User: What surface does this minibinder cover on its target, a hemerythrin from Burkholderiales?

Target sequence: MDNIYDALRESHEVQRRLCRQLTRIKTYDARAQEIFRELRIELAAHAAAEERFLYAQILLDDMGLKSSRHALSEHHEIDECVEDIAKARGKPEEWLAGVKKLSHEVHHHLKEEERKFFQVSGKILSERQKQVLAKKYRRDLERMREVVAP

Starting binder, 85 residues: MTEDDKFLKALFLTHLDSDEDDFTEEEKKIIEENAEEVLENPSKVKEVFKKISPENFMSLLNRHKKKFFKNLKELEEEGGEEDEQ

The predicted pose of the binder on its target:
Amino acid sequence: MDNIYDALRESHEVQRRLCRQLTRIKTYDARAQEIFRELRIELAAHAAAEERFLYAQILLDDMGLKSSRHALSEHHEIDECVEDIAKARGKPEEWLAGVKKLSHEVHHHLKEEERKFFQVSGKILSERQKQVLAKKYRRDLERMREVVAP
Amino acid sequence: MTEDDKFLKALFLTHLDSDEDDFTEEEKKIIEENAEEVLENPSKVKEVFKKISPENFMSLLNRHKKKFFKNLKELEEEGGEEDEQ
Repeated sequence: MDNIYDALRESHEVQRRLCRQLTRIKTYDARAQEIFRELRIELAAHAAAEERFLYAQILLDDMGLKSSRHALSEHHEIDECVEDIAKARGKPEEWLAGVKKLSHEVHHHLKEEERKFFQVSGKILSERQKQVLAKKYRRDLERMREVVAP
Repeated sequence: MTEDDKFLKALFLTHLDSDEDDFTEEEKKIIEENAEEVLENPSKVKEVFKKISPENFMSLLNRHKKKFFKNLKELEEEGGEEDEQ
């Protein structure tokens, strides 16, 4: 039966793949910019859906507050990295350096979340909640991809 | 204030300071009725937000993330001074 962790890991693998593709490109060109656009969309949509359908539940539990606070801070750091790259448009060296930093922050966040946060949330959520949240997250992820694409 | 207290207070302030268009009438009432208590005891924020569905309060946070992190940074600077005493 599909659960919230299965759904989240699917987006995590998309993010990892896009980060790898993007960091392998050493020139500021149209291909790099298109991959960054795809990564930006996935990062933003995933974060919004994850916050609404995982972090919200965990944050209100005493056992989960610290982990949720830390995870939200890491989403913020990623948001800032994306914003910095957008501001570096037309500045190839700065843009490419920003991409490397973004990839580092994304990999750090995903690894920590999968190793620690999922364990904490697993103690808080029932099996039924894990299944219900998966459906809600997947629906919201698709919706948010359309919302953030422009 | 602990790091958790700062986080909870920043979250509440963000909801308190948001535009009227961002809140349902019920959310406004819940937030306003509890503002004094929460300002004195940030740990009460969780009880307040349980009355507002988790999806709704996180949706509002998502729309106002910059304000939230600004509020949090301000409280962290205050807390840093307190910790140094």

Reply: It covers a mostly helical surface, where the target's Ala56, Leu59, Leu60, Leu65 and Leu72 offer hydrophobic contact alongside charged residues such as Glu51, Arg52 and Arg69. The binder meets it with its first, third and fourth helices. All structures and binding outcomes here are computed, and none is measured. Each step is compared with the parent sequence, the best design up to that point.

User: What happens with leucine in place of the binder's Glu3 and asparagine in place of Lys65?

Reply: The pair is predicted to be harmful. Leu3 rests against the target's Arg69, which the glutamate only grazes. Asn65, however, trades salt bridges to the target's Glu51 and Asp79 for a hydrogen bond to His76, and binder Phe7 loses target Leu65. Giving up the charge pairing may be the cost, though the two substitutions cannot be judged separately.

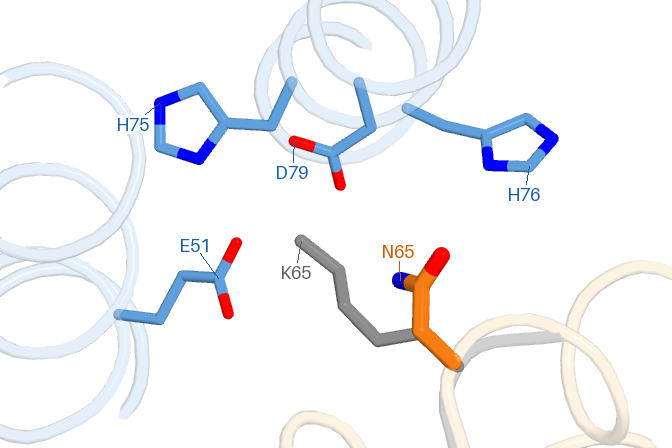
Asparagine in place of Lys65 near target Glu51, His75, His76 and Asp79, with the old side chain gray, the new one orange and target residues blue. The close-ups each come from a single predicted structure, whose polar contacts are dashed; some don't hold up in repeat predictions, and the text doesn't count them.

User: And leucine in place of Phe69?

Reply: The modelled interaction gets much weaker. The phenylalanine lies against the target's Ser73 and His76, while leucine keeps only His76. Elsewhere, binder Pro54 loses target Ala56, and binder Glu55 gains target Arg52. Both side chains are hydrophobic, so the ring's size and flat shape probably matter here.

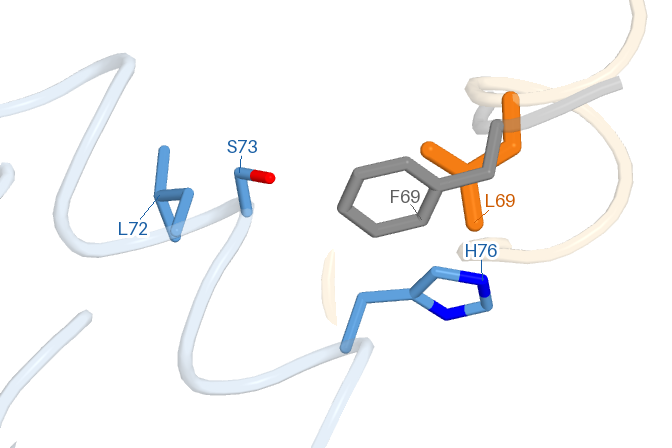
Leucine in place of Phe69, with target Leu72, Ser73 and His76.

User: What about arginine in place of Lys46 with lysine in place of Met58?

Reply: This variant is far less likely to bind, by the model. In the parent sequence, Lys46 touches the target's Leu60 and pairs with Asp62, while Met58 nestles among the target's Glu51, Ala56 and Leu72. The variant cannot be placed reliably, so its contacts are unknown. Arginine preserves the charge at 46, which makes the new charge in a partly hydrophobic site at 58 the likelier cause.

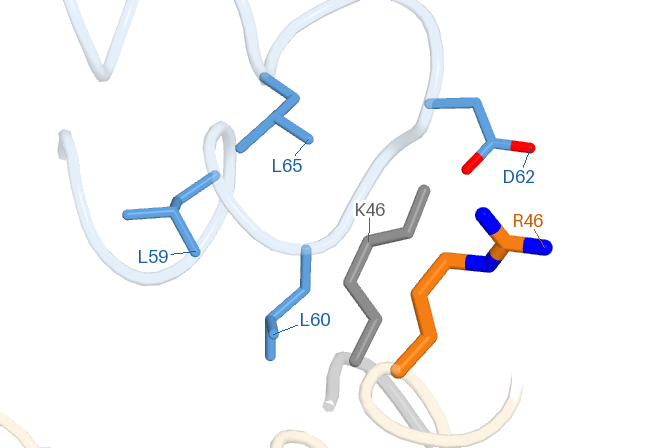
Arginine in place of Lys46, overlaid on the parent's pose, with target Leu59, Leu60, Asp62 and Leu65.

User: How do isoleucine in place of Phe7 and tyrosine in place of Leu61 fare?

Reply: Together they weaken the modelled interaction. Phe7 spans the target's Leu59, Leu65, Arg69 and Leu72, but isoleucine reaches only Leu65 and Arg69, and binder Asp4 loses its salt bridge to that arginine. Tyr61 leans on the target's Glu51 and Leu72, where leucine hardly reaches Leu72. That gain apparently fails to offset the losses on the first helix.

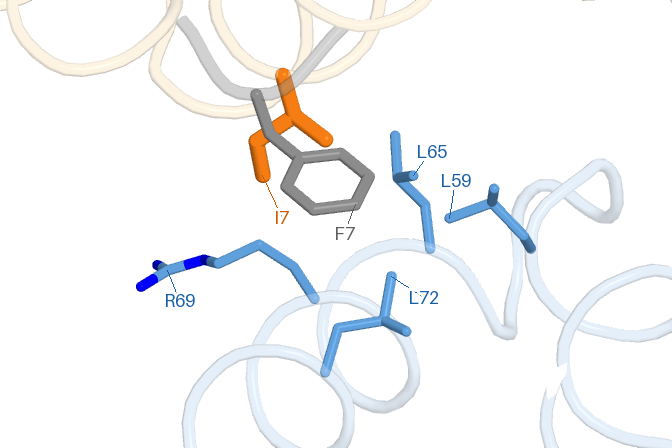
Isoleucine in place of Phe7, with target Leu59, Leu65, Arg69 and Leu72.

User: What does isoleucine in place of Lys50 do?

Reply: It is predicted to be harmless, with no gain, so the parent sequence stays. The lysine lies along the target's Leu60, which the shorter isoleucine only brushes. This contact seems to contribute little.

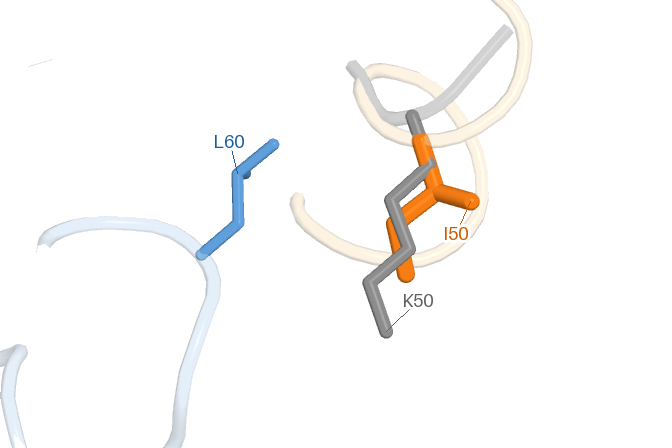
Isoleucine in place of Lys50, with target Leu60.

User: And glutamine in place of Asn62?

Reply: The modelled interaction gets stronger, and this variant becomes the parent sequence. Asparagine only skims the target's Ala48, Glu51 and Arg52. Glutamine forms hydrogen bonds to Glu51 and to the backbone of Ala48, and binder Met58 gains contact with target Tyr55. One extra methylene probably brings the same amide group within reach of its partners.

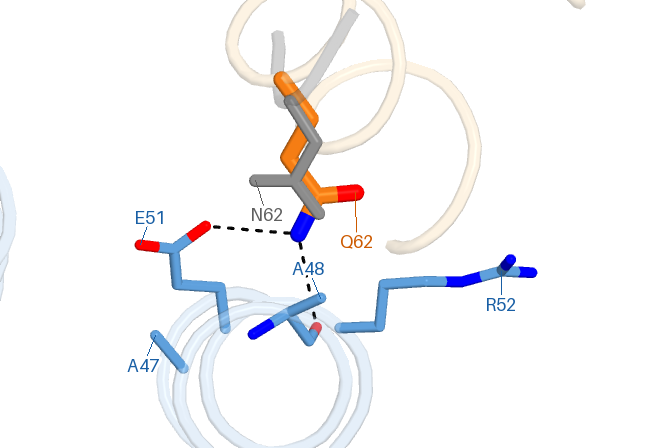
Glutamine in place of Asn62, with target Ala47, Ala48, Glu51 and Arg52.

User: What comes of asparagine in place of His64?

Reply: Predicted binding is about the same, and the substitution is not kept. Although this position is on the binder's fourth helix, neither side chain has a lasting contact with the target.

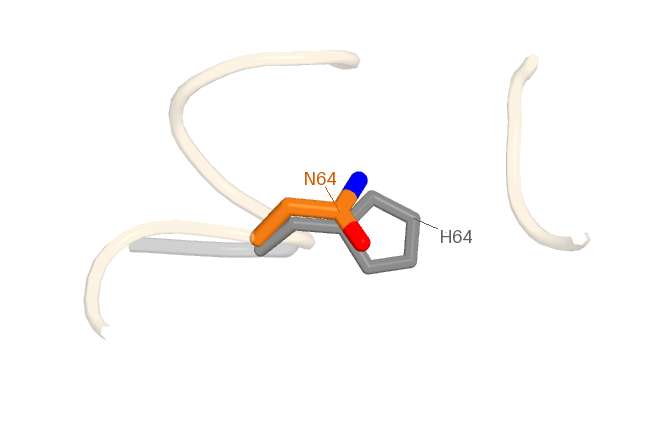
Asparagine in place of His64, with no target residue near enough to draw.

User: And glycine in place of Glu81?

Reply: This step is predicted to be neutral, leaving the parent sequence as it is. Neither residue engages the target consistently. Glycine can destabilize a helix, but that may matter little so near the end of the chain.

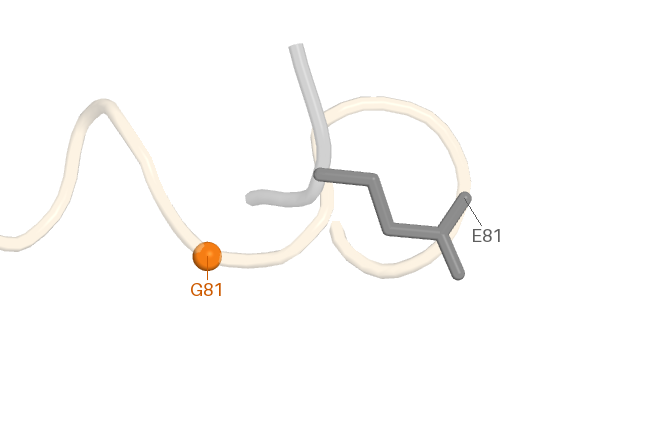
Glycine in place of Glu81, with the old binder overlaid on the new pose and no target residue near enough to draw.

User: How about histidine in place of Leu8?

Reply: By the model, the design is less likely to bind. Leu8 sits against the target's Leu65, which histidine scarcely meets. Binder Lys50 also loses target Leu60, while binder Gln62 gains a hydrogen bond to target Arg52. A polar ring is probably a poorer partner for the target's leucine than another aliphatic side chain.

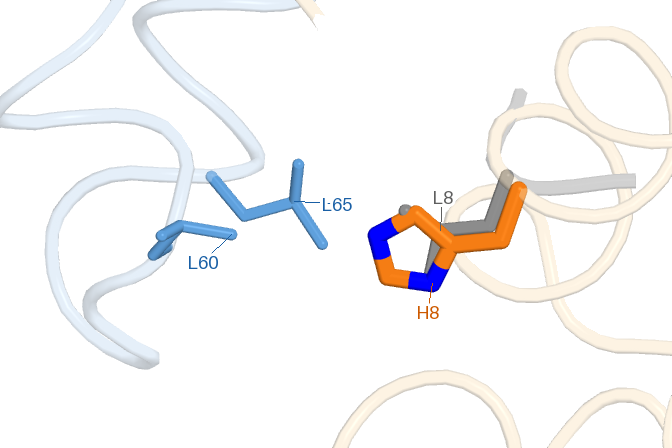
Histidine in place of Leu8, with target Leu60 and Leu65.

User: What happens with valine in place of Phe57 and lysine in place of Met58?

Reply: The combination is predicted to be very harmful. In the parent sequence, Phe57 covers the target's Ala56, Leu59 and Leu60, and Met58 touches its Glu51, Tyr55, Ala56 and Leu72. No trustworthy bound arrangement emerges for the variant. Shrinking one hydrophobic side chain and charging its neighbour plausibly disrupts the core of the interface, but the share of each is unknown.

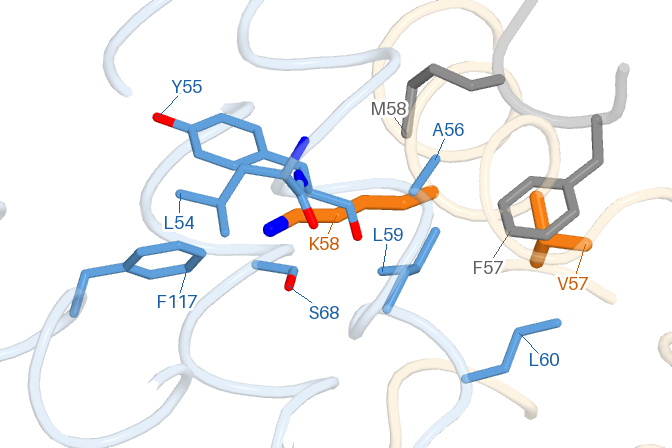
Valine in place of Phe57 and lysine in place of Met58, overlaid on the parent's pose, with target residues including Tyr55, Ala56, Leu59 and Leu60.

User: And proline in place of Lys46?

Reply: The design is about as likely to bind, by the model, and lysine stays. A salt bridge to the target's Asp62 gives way to contact with its Leu60. Binder Ser59 gains a hydrogen bond to target Arg52, and binder Phe69 loses target Ser73. Either these changes balance or the salt bridge is worth little.

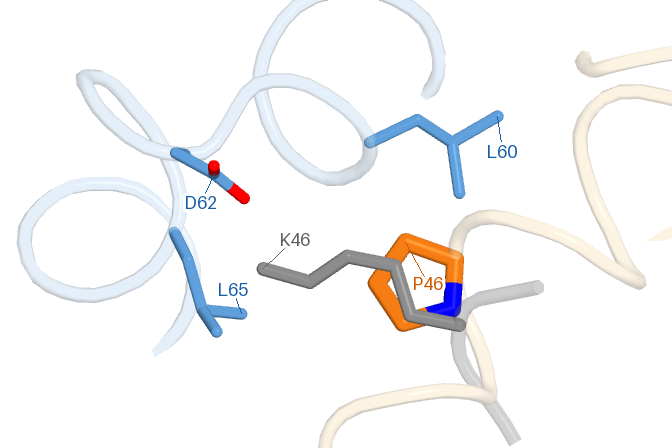
Proline in place of Lys46, with target Leu60, Asp62 and Leu65.

User: What does tyrosine in place of Leu8 do?

Reply: It makes the modelled interaction weaker. Tyrosine keeps the contact with the target's Leu65, adds Leu60 and forms a hydrogen bond to the backbone of Leu59, so the contacts do not explain the loss. Taken with histidine, it suggests that this position suits leucine better than a ring bearing polar atoms.

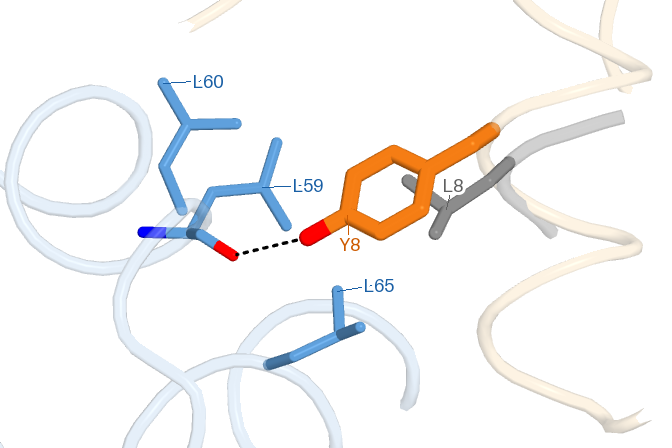
Tyrosine in place of Leu8, with target Leu59, Leu60 and Leu65.

User: What about leucine in place of Phe7 with serine in place of Lys66?

Reply: That design is much less likely to bind, by the model. Phe7 in the current parent sequence touches the target's Leu59, Arg69 and Leu72, whereas leucine touches Leu65 and Arg69. Serine gives up the salt bridge to target Glu83. Binder Asp4 also loses its pairing with target Arg69, and binder Lys50 parts from target Leu60. The losses around position 7 echo those with isoleucine, hinting that the ring matters, though both steps carry a second substitution.

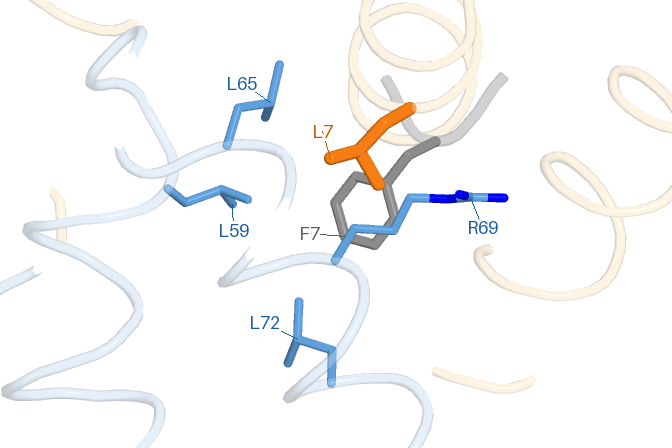
Leucine in place of Phe7, with target Leu59, Leu65, Arg69 and Leu72.

User: How do leucine in place of Phe23 and isoleucine in place of Asn71 fare?

Reply: The pair is predicted to be helpful, and both enter the parent sequence. Position 23 lies in a binder loop and 71 in the fourth helix, and neither holds a stable contact with the target before or after. The contacts leave the gain unexplained. An effect on the binder's own fold is possible, and neither substitution can take the credit alone.

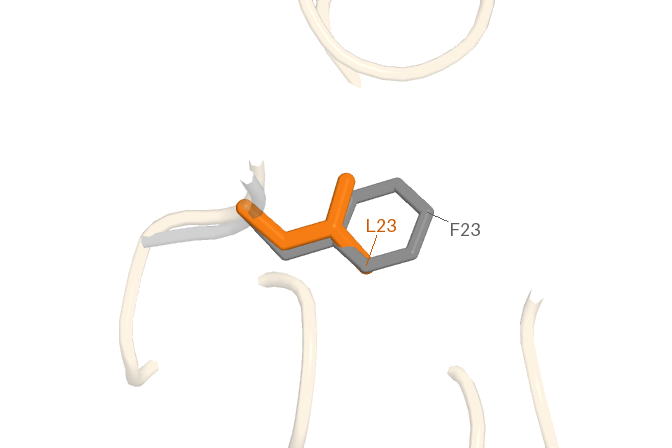
Leucine in place of Phe23, with no target residue near enough to draw.

User: And lysine in place of both Glu32 and Ser43?

Reply: The modelled interaction is essentially unchanged, so neither is carried forward. These positions, on the binder's second and third helices, make no persistent target contact in either form. Binder Lys50 loses target Leu60, at no apparent cost.

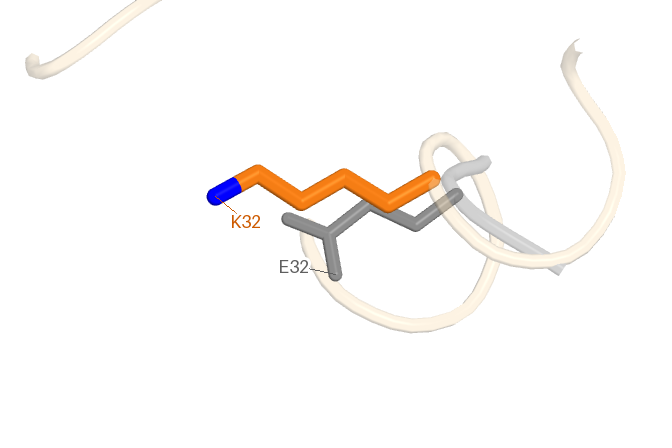
Lysine in place of Glu32, with no target residue near enough to draw.

User: What comes of lysine in place of Met58 and glutamate in place of Gln62?

Reply: The modelled interaction becomes far weaker. Met58 here touches the target's Glu51, Arg52 and Ala56, while lysine keeps only Ala56 and adds a hydrogen bond to Gln57. Glu62 swaps the hydrogen bonds to target Ala48 and Glu51 for salt bridges to Arg52 and Arg143, but sits near the like charge of Asp140. Binder Lys50, Pro54 and Glu55 lose packing contacts, although binder Lys65 gains one with target Glu51. Lost hydrophobic contact, lost hydrogen bonds and repulsion may all contribute.

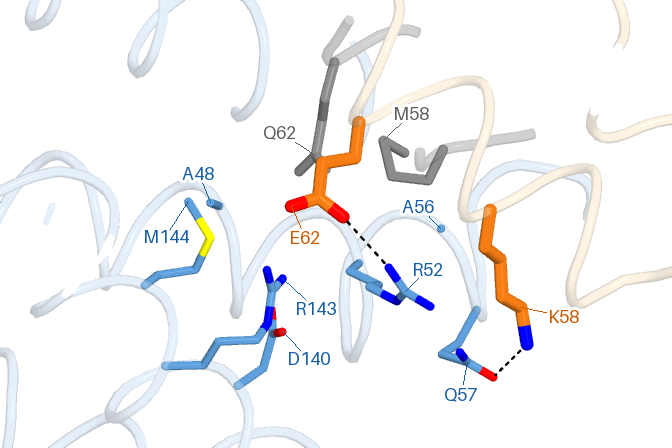
Lysine in place of Met58 and glutamate in place of Gln62, with target residues including Ala48, Arg52, Ala56, Gln57, Asp140 and Arg143.

User: Which design comes out best overall?

Reply: It has glutamine in place of Asn62, leucine in place of Phe23 and isoleucine in place of Asn71. By the model, it is far more likely to bind than the starting design, and its interface is predicted with confidence.

Final binder: MTEDDKFLKALFLTHLDSDEDDLTEEEKKIIEENAEEVLENPSKVKEVFKKISPENFMSLLQRHKKKFFKILKELEEEGGEEDEQ

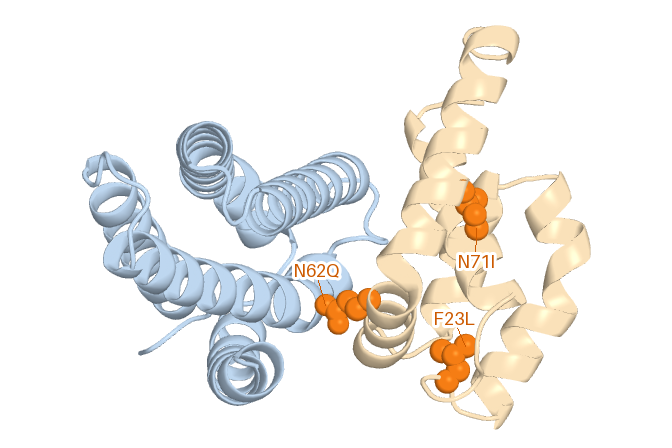
The whole final complex, with the target pale blue, the binder pale orange and the side chains that differ from the start as orange spheres.

User: What does this target want from a binder?

Reply: The predictions favor hydrophobic cover for the target's leucine-rich surface, with well-placed polar groups beside it. Single substitutions give the clearest support to three binder residues: aromatic Phe69 against target Leu72, Ser73 and His76, aliphatic Leu8 against target Leu65, and Gln62, whose amide reaches target Glu51 and the Ala48 backbone. Paired substitutions suggest, less firmly, keeping the binder's rings at Phe7 and Phe57, an uncharged hydrophobic residue at Met58, and the positive Lys65 opposite target Glu51.

The predictions disfavor leucine at binder position 69 and histidine or tyrosine at 8. Every variant with lysine at 58 fares far worse, and both with a smaller residue at 7 lose ground, always alongside another substitution. Binder Lys46 tolerates proline and Lys50 tolerates isoleucine. Extra contacts alone do not ensure stronger predicted binding, which seems to depend more on each side chain's shape and polarity suiting its patch of the target.